A nanobody against a YCII-related domain

The nanobody covers a surface of the YCII-related domain-containing protein made of an exposed strand edge, the helices beside it and the loops nearby. Every structure and outcome here is a computed prediction, and none has been measured at the bench.

Target sequence: MSGGSDRTRLYVRFAESDPAAAAQRAAQIEAHKAHLRNGEAMAEGFKILVSGPMSAVADGPSAALIIAQARSIEDVIAFSDADPFVIHGVYNRIHILSWTPTLSTISGLEPG

Starting nanobody: QVQLQESGGGLVQAGGSLRLSCAASGNSSGRQSSGWYRQAPGKEREFVAGIFRGGRPEYADSVKGRFTISRDNAKNTVYLQMNSLKPEDTAVYYCAVRENPPGEVLVYTRYWGQGTQVTVSS

Folding the sequences together gives this model.
């Protein structure tokens, strides 16, 4: 979409896991995956481009990263609020940032 | 910084009702969620109910139809009405909120209350 508010931008959601929520993570993982797969139903122009867990070299996942195309940060916030991991308390901290890549070899993540 | 104060816990017979309250001081805008979690002895903390930015409630399957979450934005307070209580509902109940401080980066940090004991006797 083109023009002012119809224009999409790239956003990052970076979510830090609560280390005490391992059982909740296990209980909600399939619902979480389904939410990610259905992300395009969230809003017009909304699309999950990349998603995955992030962990230290040592024990367990400590965070998760989503890169999304959206018309507004509000759509990303709404997507995050509906995430079963957010609802059931898997994450302690949730960062949502606007992102402008300056180098990419990944189709769909073009440098701005 | 957000501080949370729970109240309304106590001892009740099975089938009874309790209403929990959670008063928040500090930033409690419509940009955050509020919810209730519980932890029984020897068990992990579990989600009970939450109310999100648009006012949409969410419930754990185990409490649907028995518990109702609500909020009063003017009083910066979240309530949990617990009806048809069962011994299995016995736990410490914790209020939790996610707060976004001002700035260029949106960060939702979860804050917890100290907890209130609910005991349901058979």
């Amino acid at each position: 979409m083109s023009g002012g508010s119809d224009r999409t931008r790239l956003y990052v959601r970076f979510a830090e896991s609560d280390p005490a929520a391992a059982a909740q993570r296990a209980a909600q993982i399939e619902a979480h995956k389904a939410h990610l797969r259905n992300g395009e139903a969230m809003a017009e122009g909304f699309k999950i481009l990349v998603s995955g867990p992030m962990s230290a070299v040592a024990d367990g996942p400590s965070a998760a990263l989503i890169i999304a195309q959206a018309r507004s940060i509000e759509d990303v916030i709404a997507f995050s609020d509906a995430d079963p991991f957010v609802i059931h308390g898997v994450y302690n901290r949730i960062h949502i940032l606007s992102w402008t890549p300056t180098l990419s070899t990944i189709s769909g993540l073009e440098p701005g | 910084q957000v501080q949370l104060q729970e109240s309304g816990g106590g001892l009740v017979q099975a089938g009874g009702s309790l209403r929990l309250s959670c008063a928040a001081s500090g930033n409690s805008s419509g940009r955050q969620s509020s919810g209730w979690y519980r932890q029984a002895p020897g068990k992990e903390r579990e989600f009970v109910a939450g109310i999100f930015r648009g006012g949409r409630p969410e419930y754990a399957d185990s409490v649907k139809g028995r518990f109702t979450i609500s909020r009063d934005n003017a009083k910066n307070t979240v309530y949990l009405q617990m009806n048809s209580l069962k011994p299995e509902d016995t736990a410490v109940y914790y209020c939790a909120v996610r707060e976004n401080p001002p700035g260029e980066v949106l960060v939702y940090t979860r804050y917890w209350g100290q907890g209130t004991q609910v005991t349901v006797s058979s």

Positions are counted sequentially along each chain, not by an antibody numbering scheme. Swaps are always in the binder, and each variant is built from and compared with the best design so far, the incumbent.

1. The swaps are S to M at position 34 in CDR1 and V to S at position 105 in CDR3. Neither old residue has a steady hold on the target. The variant is predicted to destabilize the complex severely and is dropped. It has no reliable pose, so contacts cannot explain the result, though residues that make none may still shape a loop.

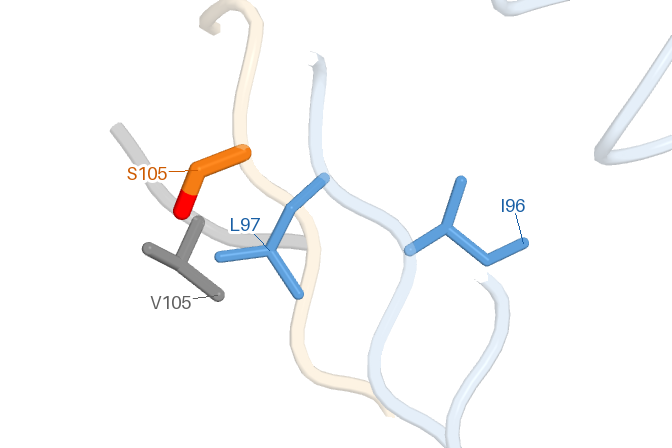
V to S at binder position 105 near target I96 and L97, with the old side chain gray, the new one orange and target residues blue. Only one of the repeated predictions is pictured each time, with dashes for its possible hydrogen bonds; a bond that most other predictions lack is treated as absent in the text.

2. This variant takes S to D at position 34 and R to Y at position 53 in CDR2. S34 has no regular partner, and R53 only grazes target I77 and D81. The modelled interface deteriorates, and the starting design remains the incumbent. Again no dependable pose emerges, leaving the cause open.

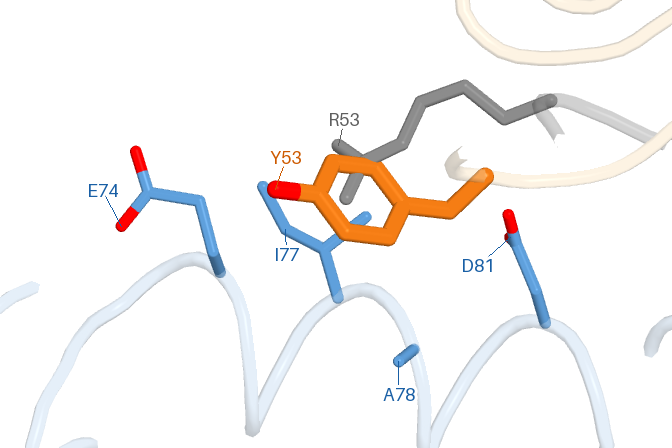
R to Y at position 53, with target E74, I77, A78 and D81.

3. R to Y at position 53 comes with P to L at position 57 in CDR2 and Y to F at position 108 in CDR3. R53 skims the target helix, P57 makes no lasting contact, and Y108 pairs its backbone with target I94. The variant is predicted to bind more tightly and becomes the incumbent. Y53 lies across target E74, I77, A78 and D81, hydrogen-bonding to D81 through its backbone. F108 keeps the strand pairing and adds contact with I77, while L57 finds no partner. Better cover of the helix's nonpolar patch plausibly helps, but no swap is isolated.

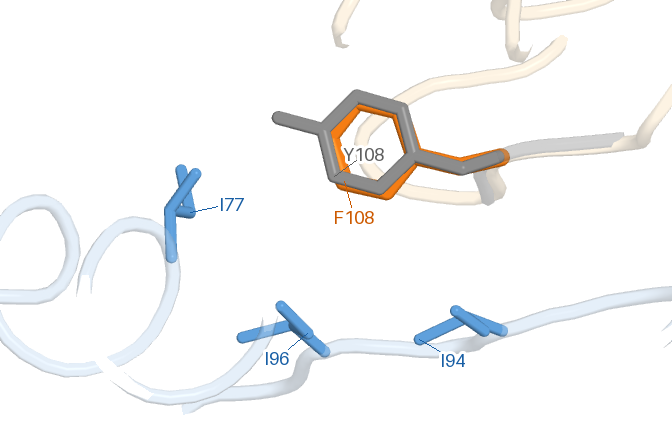
Y to F at position 108, with target I77, I94 and I96.

4. E to D at position 58 in CDR2 accompanies E to L at position 104 in CDR3. E58 rests against target I87, and E104 forms a salt bridge with target R93. A large predicted loss follows, and the incumbent stays. Neither new residue holds the target, and binder Y53 slips off A78 and D81. Aspartate is probably too short to reach I87, and leucine cannot pair with a charge.

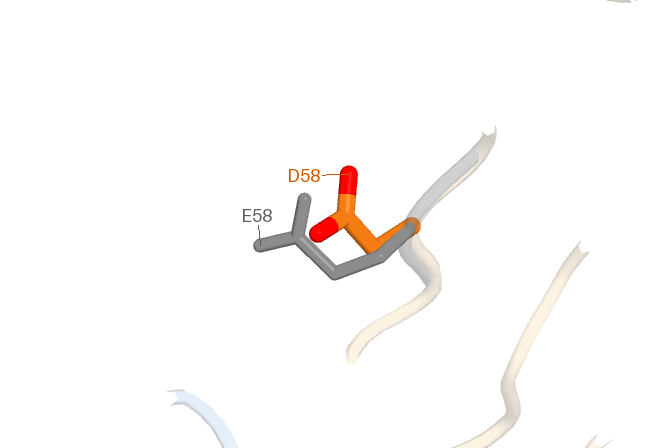
E to D at position 58, with the old binder laid onto the new pose and no target residue near enough to draw.

5. The swaps are Y to W at position 53 and R to N at position 98 in CDR3. Y53 spans the helix; R98 touches target V86 and I94 and hydrogen-bonds to the backbones of V86 and Y91. The variant is predicted to bind more weakly and is set aside. W53 retains I77 and D81 but not E74 or A78, N98 merely brushes V86, and binder R110 loses its salt bridge with target D18. Small, polar asparagine may leave the space beside I94 unfilled.

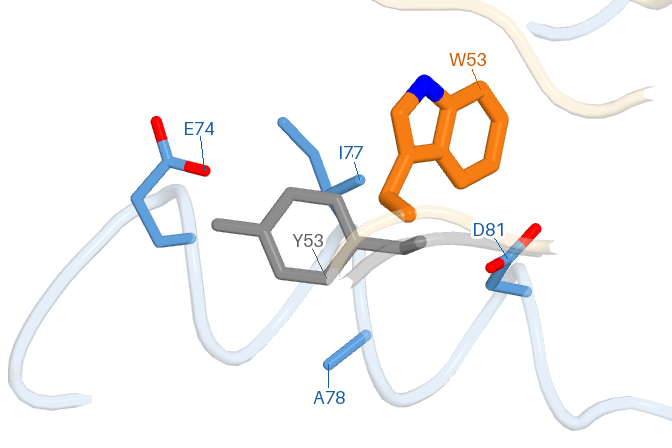
Y to W at position 53, with target E74, I77, A78 and D81.

6. Y to R at position 53 is paired with F to N at position 108. Both old rings touch target I77. The modelled interface deteriorates sharply, so neither swap is kept. R53 makes a salt bridge with target E74 and still meets I77, but gives up A78 and D81; N108 retains only its backbone bond to I94. The new charge pair seems a poor trade for the lost nonpolar cover.

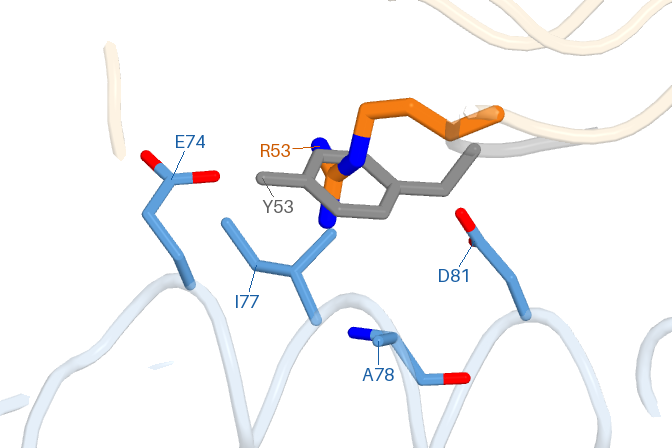
Y to R at position 53, with target E74, I77, A78 and D81.

7. The swaps are F to I at position 52 in CDR2, Y to I at position 53 and F to L at position 108. F52 leans on target D81 and I87, while Y53 and F108 share I77. This is predicted to destabilize the complex greatly, and the incumbent holds. No trustworthy pose remains to inspect. All the replacements are hydrophobic, so shape and size may matter too.

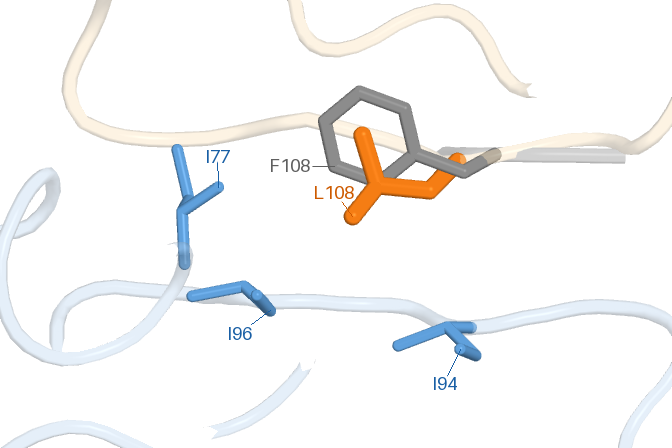
F to L at position 108, with target I77, I94 and I96.

8. In CDR3, V to N at position 107 joins T to S at position 109. V107 sits against target H95, and T109 hydrogen-bonds to target R93. The result is a predicted loss, and both are discarded. Yet these contacts survive, and N107 adds a hydrogen bond to R93, although binder R98 lets go of V86. Valine and threonine branch at the beta carbon and favor extended backbones, so losing them may loosen the strand pairing.

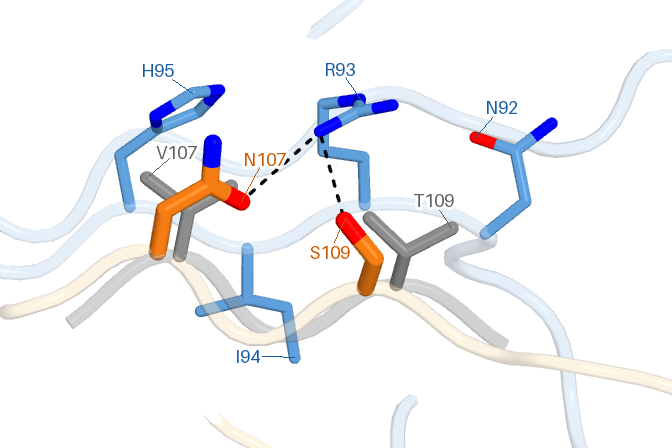
V to N at position 107 and T to S at position 109, with target N92, R93, I94 and H95.

9. The swaps are Q to R at position 32 in CDR1 and R to Y at position 110 in CDR3. Q32 hydrogen-bonds to target D81; R110 bridges to target D18 and bonds to the backbones of G89 and N92. Binding is predicted to weaken, leaving the incumbent in place. R32 finds no steady partner. Y110 keeps the N92 pairing and reaches V86 and Y91, but the salt bridge goes, as do binder R98's bonds to the target backbone. Disturbing this polar network is a possible cause.

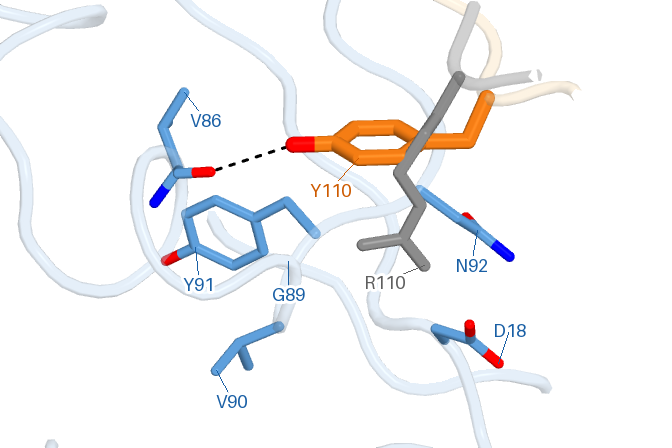
R to Y at position 110, with target D18, V86, G89, V90, Y91 and N92.

10. Q to L at position 32 comes with Y to L at position 53. Q32 bonds to target D81, and Y53 covers the helix from E74 to D81. The modelled interface improves, making this the incumbent. L32 settles on I77, and L53 keeps A78, D81 and the backbone hydrogen bond. Binder R56 gains a salt bridge with D81. The leucines appear to share the nonpolar patch, so a ring at 53 is not essential.

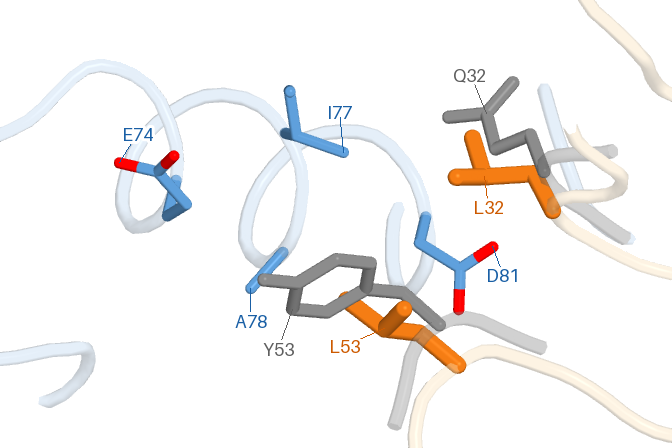
Y to L at position 53 and Q to L at position 32, with target E74, I77, A78 and D81.

11. The swaps are L to F at position 53, R to K at position 98 and L to G at position 106 in CDR3. L53 touches target A78 and D81, R98 contacts V86, Y91 and I94, and L106 pairs its backbone with I96. The variant is predicted to bind far more weakly and is dropped. F53 shifts toward E74, and K98 abandons its site for a salt bridge with D81, which binder R56 loses. G106 keeps the pairing but may make the loop too flexible.

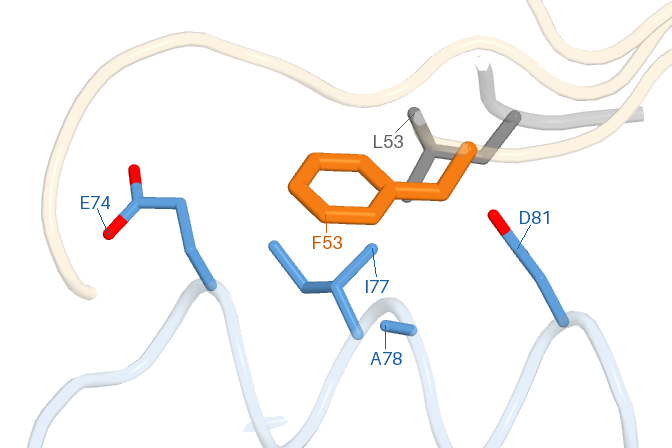
L to F at position 53, with target E74, I77, A78 and D81.

12. L to M at position 32 accompanies F to Y at position 52. L32 rests on target I77, and F52 on D81 and I87. The pair is predicted to destabilize the complex and is not kept. M32 loses steady contact, Y52 keeps only D81, and binder L53 loses A78 and its backbone bond. The added hydroxyl may sit poorly beside nonpolar I87.

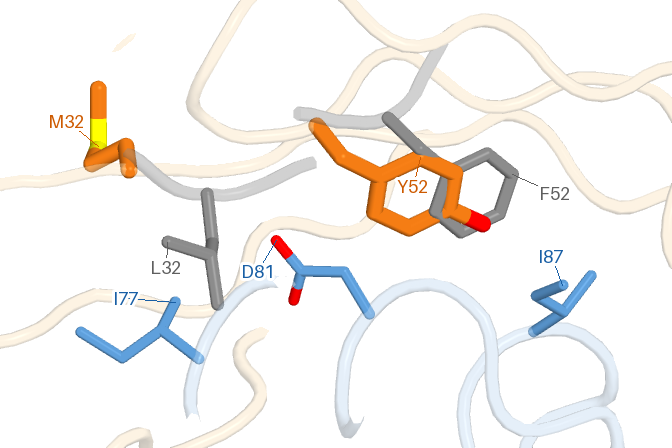
F to Y at position 52 and L to M at position 32, with target I77, D81 and I87.

13. The swaps are L to Y at position 53 and R to L at position 98. L53 contacts target A78 and D81; R98 lies against V86 and I94 and bonds to the Y91 backbone. A predicted gain makes this the incumbent. Y53 adds I77, L98 holds I94, and binder R110 takes over the bond to Y91. Leucine may suit I94 by covering it without burying a charge, though the credit cannot be divided between the swaps.

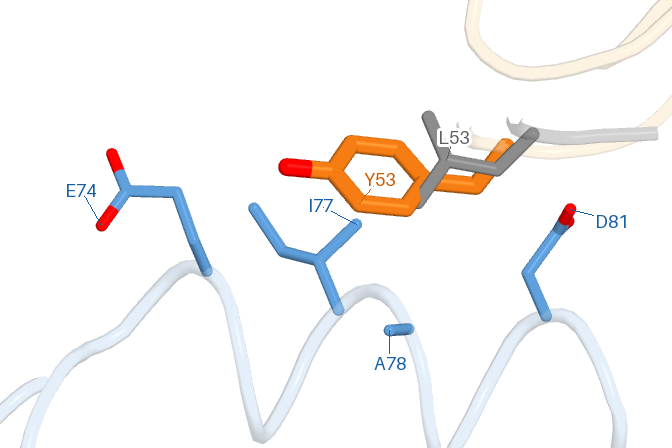
L to Y at position 53, with target E74, I77, A78 and D81.

14. S to E at position 34 joins V to I at position 107. S34 has no stable contact, while V107 touches target R93 and H95. Predicted binding is essentially unchanged, and the incumbent stays. E34 also lacks a partner, and binder S33 gains a hydrogen bond to D81. I107 keeps valine's contacts, consistent with this site accepting either beta-branched hydrophobic residue.

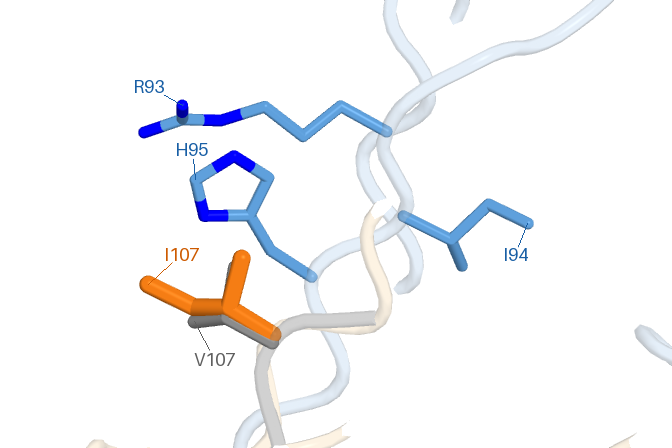
V to I at position 107, with target R93, I94 and H95.

15. The swaps are S to Q at position 33 in CDR1 and Y to F at position 53. S33 grazes target D81, and Y53 covers I77, A78 and D81. The modelled interface deteriorates, so both are left behind. Q33 only skims V86 and I87, while F53 keeps tyrosine's contacts and adds E74. Binder E104 loses its bridge to R93, but the local contacts offer no clear explanation.

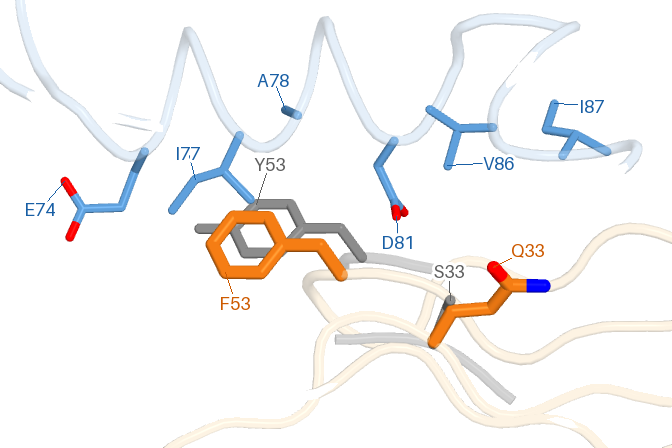
Y to F at position 53 and S to Q at position 33, with target E74, I77, A78, D81, V86 and I87.

16. Y to W at position 53 comes with R to M at position 110. Y53 lies on the helix; R110 pairs with target N92 and hydrogen-bonds to the V86 and Y91 backbones. Weaker binding is predicted, and the incumbent stands. W53 matches tyrosine's contacts, whereas M110 retains only N92. Methionine's side chain cannot donate hydrogen bonds, which makes it the likelier cause.

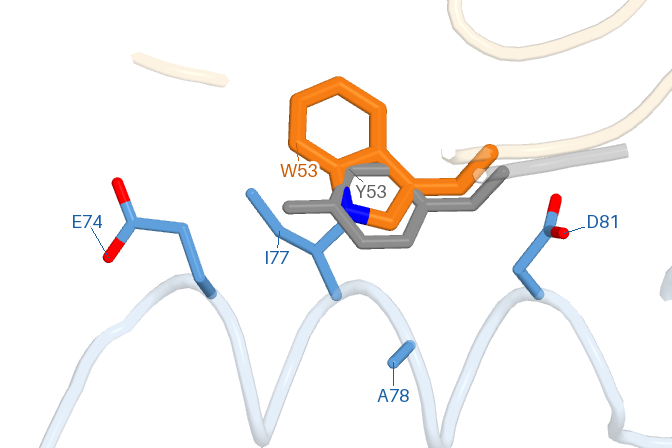
Y to W at position 53, with target E74, I77, A78 and D81.

17. The swaps are R to V at position 56 in CDR2 and L to F at position 98. R56 bonds to the backbone of target D81 and rests on A82; L98 touches I94. The predicted loss is large, and the variant is discarded. V56 loses steady contact, probably for lack of reach. F98 touches V86 and N92 as well as I94, but may crowd the site.

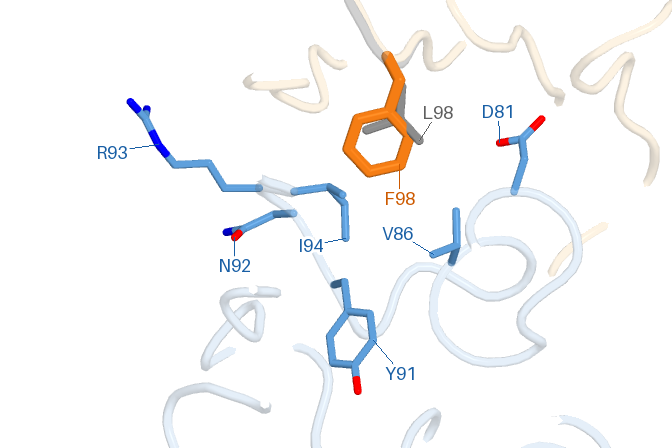
L to F at position 98, with target D81, V86, Y91, N92, R93 and I94.

18. L to M at position 32 accompanies R to L at position 56. L32 now rests on target D81, and R56 contacts D81 and A82. The modelled interface holds about level, and the incumbent is retained. M32 has no steady partner and binder Y53 loses A78 and D81, but L56 lies against D81 and A82. Reaching the helix may therefore matter more at 56 than carrying a charge.

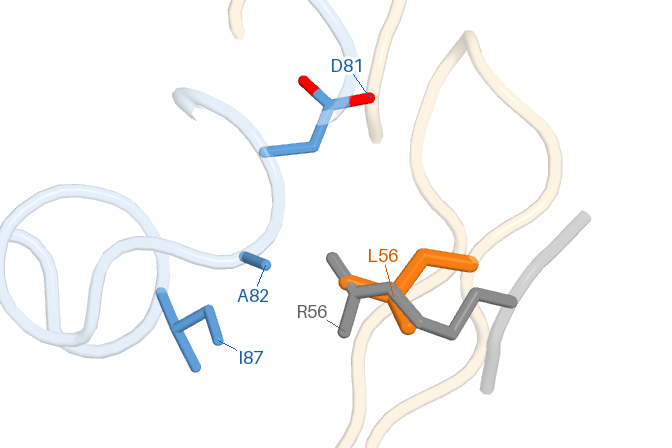
R to L at position 56, with target D81, A82 and I87.

The best design is variant 13, predicted to bind far more tightly than the start. It carries Q to L at position 32, R to Y at 53, P to L at 57, R to L at 98 and Y to F at 108.

Final nanobody: QVQLQESGGGLVQAGGSLRLSCAASGNSSGRLSSGWYRQAPGKEREFVAGIFYGGRLEYADSVKGRFTISRDNAKNTVYLQMNSLKPEDTAVYYCAVLENPPGEVLVFTRYWGQGTQVTVSS

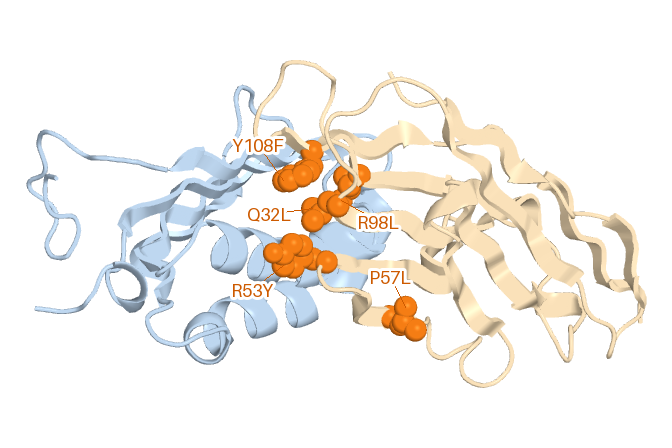
The whole final complex, with the target pale blue, the binder pale orange and side chains that differ from the start as orange spheres.

The predictions favor a binder whose CDR3 pairs with the target strand, through the backbones of L106, F108 and R110 against target I96, I94 and N92. They favor beta-branched residues at 107 and 109, glutamate at 104 facing target R93, leucine at 98 against I94, and arginine at 110 to bond with the V86 and Y91 backbones. On the target helix around I77, A78 and D81, they favor tyrosine or leucine at 53, leucine at 32, and arginine or leucine at 56. Binder F52 and E58 cover target I87, with framework Y37 and F47 at H88 and R45 bridging to D18.

Since every variant combines swaps, the cautions are inferences. The predictions argue against shortening 58, putting small polar residues at 98 or 108, replacing the ring at 52 or giving it a hydroxyl, and trading nonpolar cover of the helix for a new salt bridge.